# Fitting a minibinder to a papain-like domain

The binder covers a patch of strands and neighbouring loops on a rosid protein containing a peptidase C1A papain C-terminal domain. This surface mixes aromatic and aliphatic side chains with polar groups and exposed backbone.

Target sequence: SNTQSSDYLAATISGYETIPSNDEEALLKAVSQQPVSTVIDGSGYVFKYYSGGVFDGECGTEMSHAVAIVGYGINEEGTKYWLVKNSWGESWGENGYMRIKRDVDAPEGMCGLARLAFYPLA

Starting binder, 80 residues: MKNLVPLEILDISMKKVKNEKGEEVYELTIIELYYDPDEKKYYVVTSRIPLEHFEGGVIELSDPKYKDYVTLEEVDVNLR

All structures and effects described here come from computer predictions, and none is measured. Each variant is compared with the parent sequence, the best design up to that point. Residues belong to the binder unless marked as the target's.

1. Is Ile30→Gly predicted to give the target a stronger partner than the parent sequence? Ile30, on the second strand, rests against target Tyr16 and Phe118. The prediction is a far weaker partner, with no reliable binding arrangement. Glycine probably leaves a hole beside these rings and may also loosen the strand.

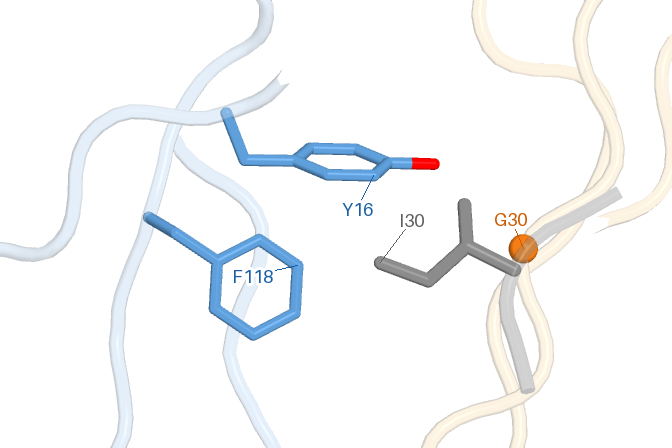
Ile30→Gly beside target Tyr16 and Phe118, with the old side chain gray, the new residue orange and target residues blue. The close-ups each come from a single predicted structure, whose polar contacts are dashed; some don't hold up in repeat predictions, and the text doesn't count them.

2. Does Pro6→Val/Val58→Arg/Leu72→Ile retain, exceed or fall short of the parent's predicted binding? Pro6, on the first strand, touches target Ala122, loop residue Val58 grazes target Tyr16, Glu17 and Leu121, and Leu72, on the fourth strand, meets target Tyr8. The variant exceeds it and becomes the parent. The binder shifts: Val6 reaches target Pro120, Ile72 meets target Leu9 and Ile13, and Arg58 forms a salt bridge with target Glu17. That charge pairing plausibly helps, though its share is unknown.

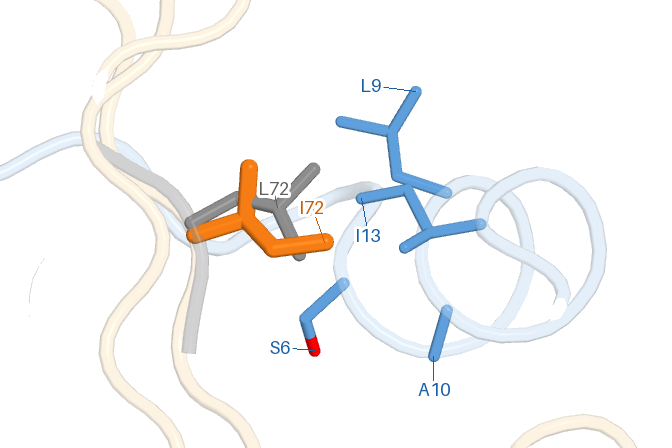
Leu72→Ile near target Leu9 and Ile13, with the old binder overlaid on the new pose.

3. Does Leu10→Ala/Tyr26→His/Val45→Thr hurt predicted binding? Leu10's backbone hydrogen-bonds to target Lys85, Tyr26 skims target Met63, and Val45 lies against target Ile13. No, binding is essentially unchanged, and the parent stays. These contacts all persist, perhaps because the backbone bond needs no particular side chain and threonine mimics valine's shape.

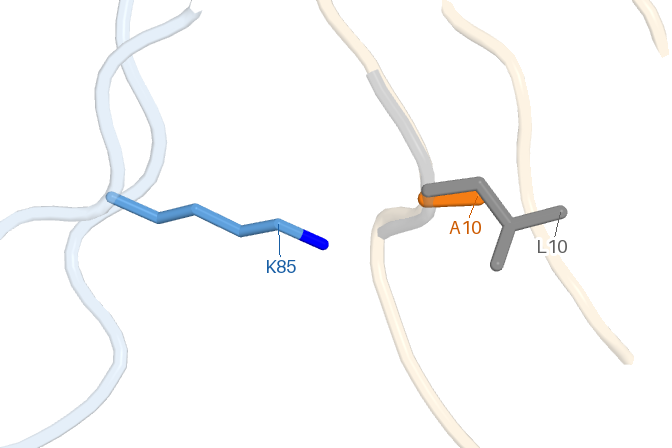
Leu10→Ala beside target Lys85.

4. Would Leu61→Asn be expected to make a stronger partner? This loop leucine covers target Ile13, Ser14 and Gly15 and bonds backbone to backbone with that serine. No, a weaker one. Asn61 keeps the bond and adds one to target Ile13's backbone, but the binder shifts and packing against target Ile13 and Gly15 disappears. The polar contact apparently cannot replace leucine's nonpolar cover.

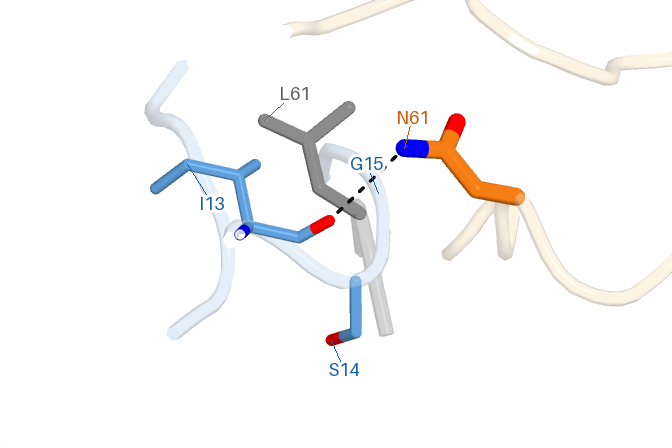
Leu61→Asn at target Ile13, Ser14 and Gly15, with the old binder overlaid on the new pose.

5. How does Ile9→Asn/Ile12→Val compare with the parent? On the first strand, Ile9 touches target Pro35, Val36 and Ala68, while Ile12 touches target Ser37, Ala66 and Val67. Predicted binding exceeds the parent's, so both substitutions carry forward. Asn9 gives up the packing but keeps a backbone bond to target Lys85, and Val12 settles on target Ala66, Val67 and Ala68. The smaller pair may fit more comfortably, though the contacts offer no clear explanation.

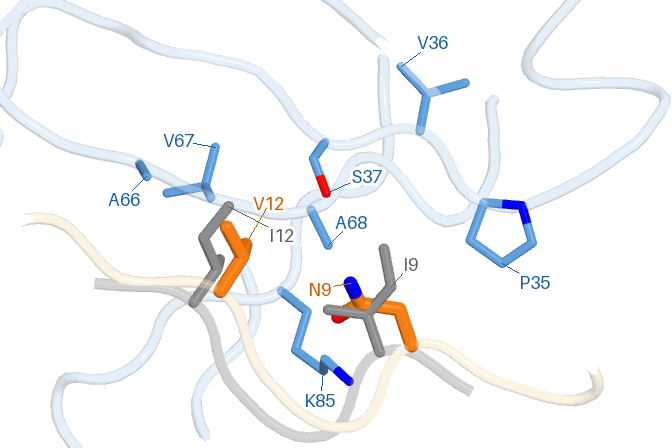
Ile9→Asn/Ile12→Val near target Pro35, Ser37, Ala66, Ala68 and Lys85.

6. Does Ile30→His/Glu32→Ala harm modelled binding? Ile30 sits against target Tyr16 and Phe118, while Glu32 hydrogen-bonds to that tyrosine and touches target Pro120. Yes, it does. His30 takes over the contacts with target Tyr16 and Pro120 but leaves target Phe118, and Ala32 makes no lasting contact. Either the lost hydrophobic packing or the missing glutamate could be responsible.

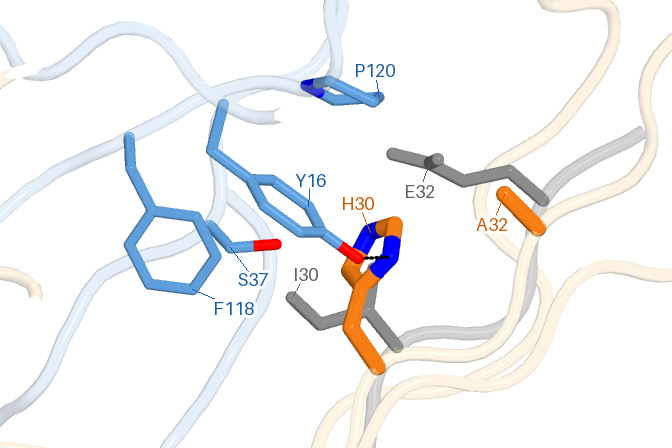
Ile30→His/Glu32→Ala near target Tyr16, Phe118 and Pro120.

7. Does the target gain a stronger partner from Met14→Tyr/Glu55→Met? Met14 lies along target Val39, Ser64 and His65, and Glu55, in the helix, brushes target Met63 and Leu116. No, the predicted partner is far weaker. Tyr14 trades target His65 for packing and a hydrogen bond with target Met63, while Met55 finds no stable contact. A rigid ring may fit worse than flexible methionine, but the contacts hardly explain so large a drop.

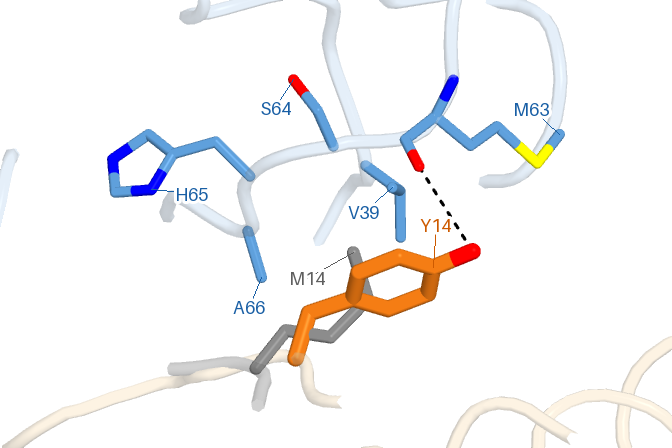
Met14→Tyr near target Val39, Met63, Ser64 and His65.

8. Does Glu32→Phe/Arg58→Ile match, beat or trail the parent? Glu32 hydrogen-bonds to target Tyr16, while Arg58 pairs with target Glu17 and leans on target Leu121. Its computed binding falls far short. Phe32 packs against target Tyr16 and Pro120 without the hydrogen bond, and Ile58 scarcely reaches the target. Losing these polar links together is a likely cause.

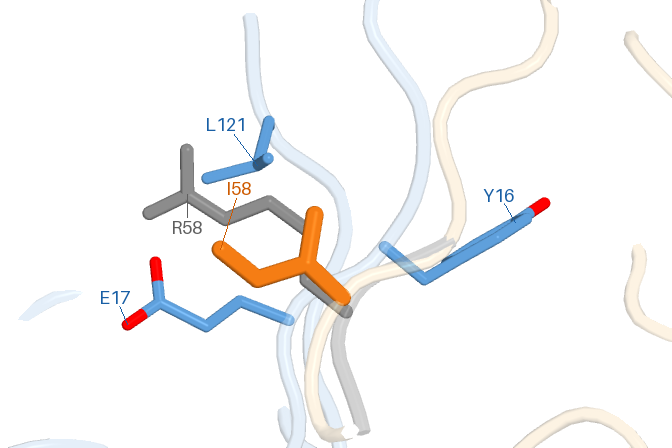
Arg58→Ile near target Tyr16, Glu17 and Leu121.

9. Is Lys2→Arg expected to hurt binding? Lys2, in the N-terminal loop, touches target Tyr8 and Thr12. No, binding is about the same, and the parent stays. Arg2 holds no consistent contact, suggesting that this position contributes little.

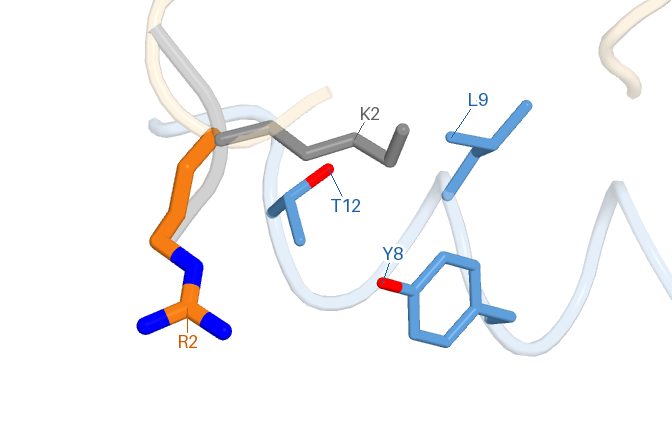
Lys2→Arg near target Tyr8 and Thr12.

10. Does Ser13→Tyr offer a stronger partner? Ser13, on the first strand, only grazes target Ala66 and Ser87. No, the predicted partner is equivalent, and the parent is kept. Tyr13 is just as loosely engaged, so its ring probably points away from the interface.

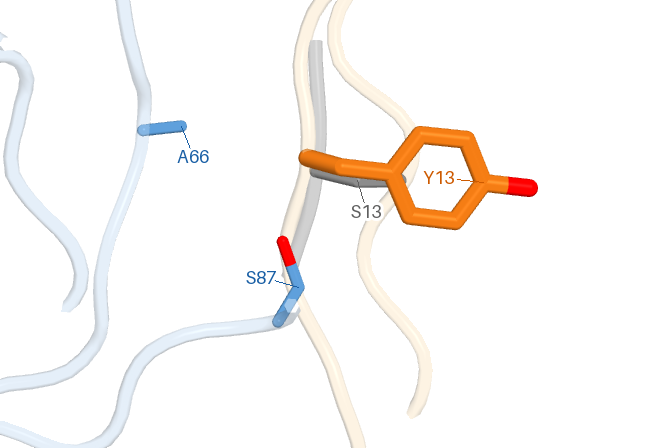
Ser13→Tyr near target Ala66 and Ser87.

11. Where does Ile30→Arg stand relative to the parent? Ile30 nestles against target Tyr16 and Phe118. Predicted binding falls far short, and no dependable placement emerges. Burying a long, charged side chain against these aromatic rings is probably costly.

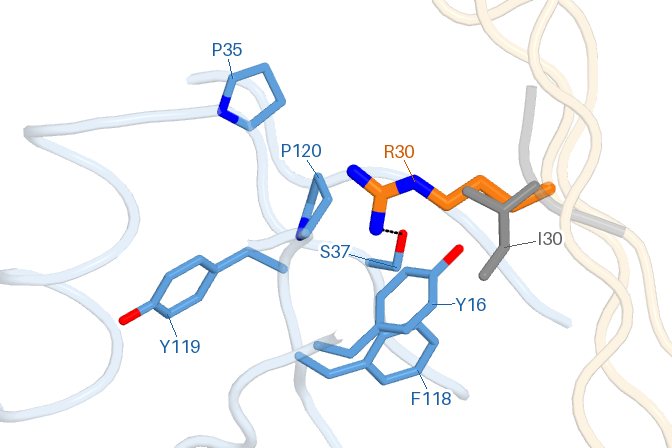
Ile30→Arg near target Tyr16 and Phe118.

12. Does Leu61→Gln/Ser62→Phe impair predicted binding? Leu61 covers target Ile13 and Gly15, while Ser62 lightly brushes target Ile13 and Ser14. Yes, severely, leaving the binder's position uncertain. As with asparagine, a polar amide at position 61 may be a poor replacement for leucine, although bulky Phe62 could also contribute.

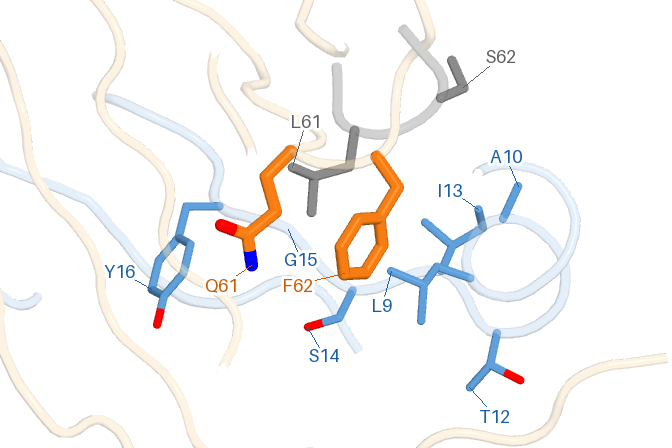
Leu61→Gln/Ser62→Phe near target Ile13, Ser14 and Gly15.

13. Might Ile30→Phe/Phe54→Arg make a stronger partner? Ile30 and the helix's Phe54 both touch target Tyr16 and Phe118, and Phe54 also reaches target Leu116. No, an equivalent one is predicted, so the parent stays. The binder repositions, with Phe30 on target Thr38, Val39, Ala66, Leu116 and Phe118, and Arg54 on target Ser21 and Leu116. Keeping position 30 hydrophobic may permit this alternative fit.

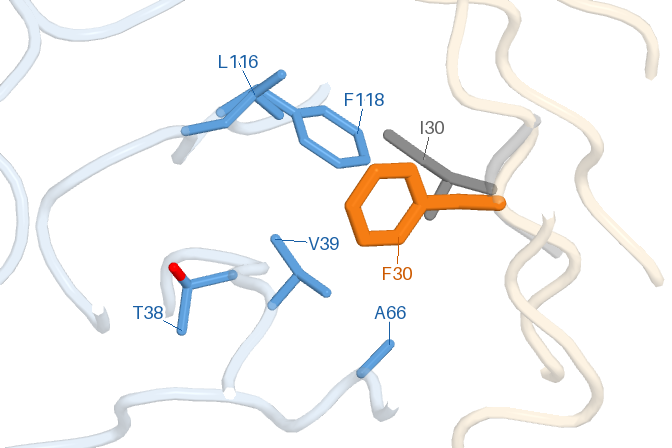
Ile30→Phe near target Val39, Leu116 and Phe118, with the old binder overlaid on the new pose.

14. Does Asn9→Arg/Arg58→Tyr retain, exceed or fall short of the parent's modelled binding? Asn9's backbone bonds to target Lys85, and Arg58 pairs with target Glu17. It falls far short, with no trustworthy arrangement of the complex. Tyrosine cannot form the salt bridge, and Arg9 may be crowded or repelled near target Lys85. The two effects cannot be separated.

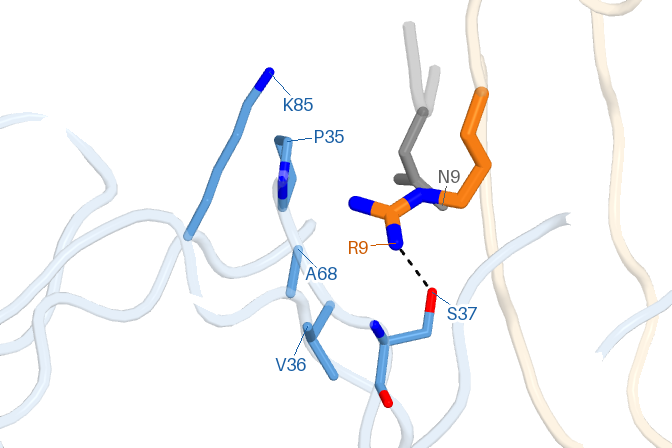
Asn9→Arg near target Pro35, Ser37 and Lys85.

15. Does Tyr34→Phe hurt predicted binding? Tyr34, on the second strand, rests on target Ile13. No, it helps, and this variant becomes the parent. Phe34 keeps that contact and adds target Pro120, while Asn9 gains a hydrogen bond to target Ser37. Removing the hydroxyl likely lets the ring settle into nonpolar surroundings.

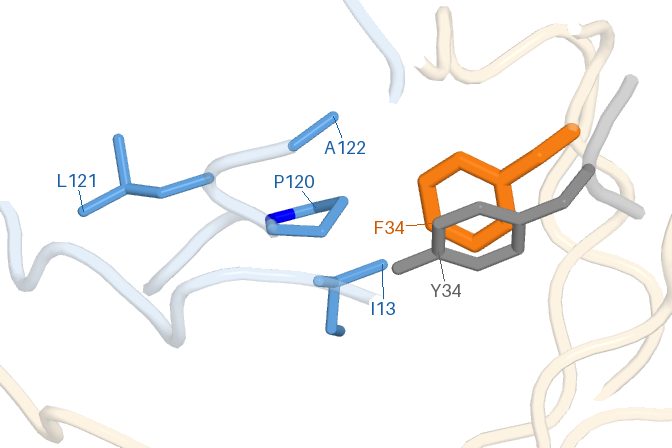
Tyr34→Phe near target Ile13 and Pro120.

16. Is Met14→Thr/Ile30→Gln/Ile59→Tyr expected to give a stronger partner? Met14 touches target Val39, Ser64 and His65, Ile30 meets target Tyr16 and Phe118, and Ile59 bonds backbone to backbone with that tyrosine. No, a far weaker one. Thr14 leaves target Val39, Gln30 swaps the aromatic rings for a hydrogen bond to target Ser37, and Tyr59 lies on target Gly15 and Tyr16. Lost hydrophobic packing is a plausible cause, though no substitution is isolated.

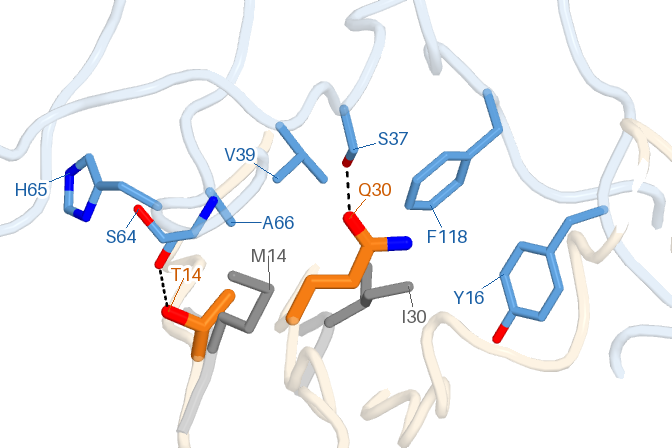
Met14→Thr/Ile30→Gln near target Tyr16, Ser37, Val39 and Phe118.

The best design is variant 15, which carries Pro6→Val/Ile9→Asn/Ile12→Val/Tyr34→Phe/Val58→Arg/Leu72→Ile. It is predicted to bind far better than the starting design, through a confidently modelled interface.

Final binder: MKNLVVLENLDVSMKKVKNEKGEEVYELTIIELFYDPDEKKYYVVTSRIPLEHFEGGRIELSDPKYKDYVTIEEVDVNLR

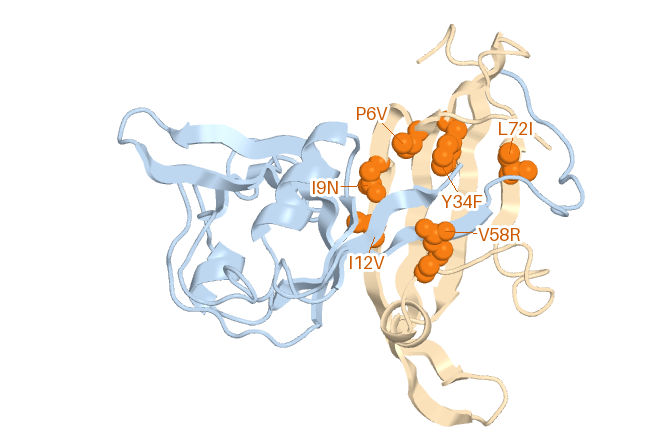
The final complex, with the target pale blue, the binder pale orange and side chains that differ from the start as orange spheres.

For this target, the predictions favor hydrophobic cover over its Tyr16, Leu116 and Phe118, supplied by Ile30, Phe54 and their neighbours. They also favor Leu61 and Phe34 against target Ile13, with Phe34 reaching target Pro120. Backbone bonds from positions 59 and 61 tie the loop to the target's strand.

With less certainty, since these positions only change alongside others, they favor Arg58 opposite target Glu17, compact Asn9 and Val12 near target Ser37 and Ala68, Met14 against target Val39, and keeping Glu32. Positions 2 and 13 appear tolerant. The predictions argue against glycine or a polar or charged side chain at position 30, an amide at position 61, and giving up hydrophobic packing at either site for a hydrogen bond.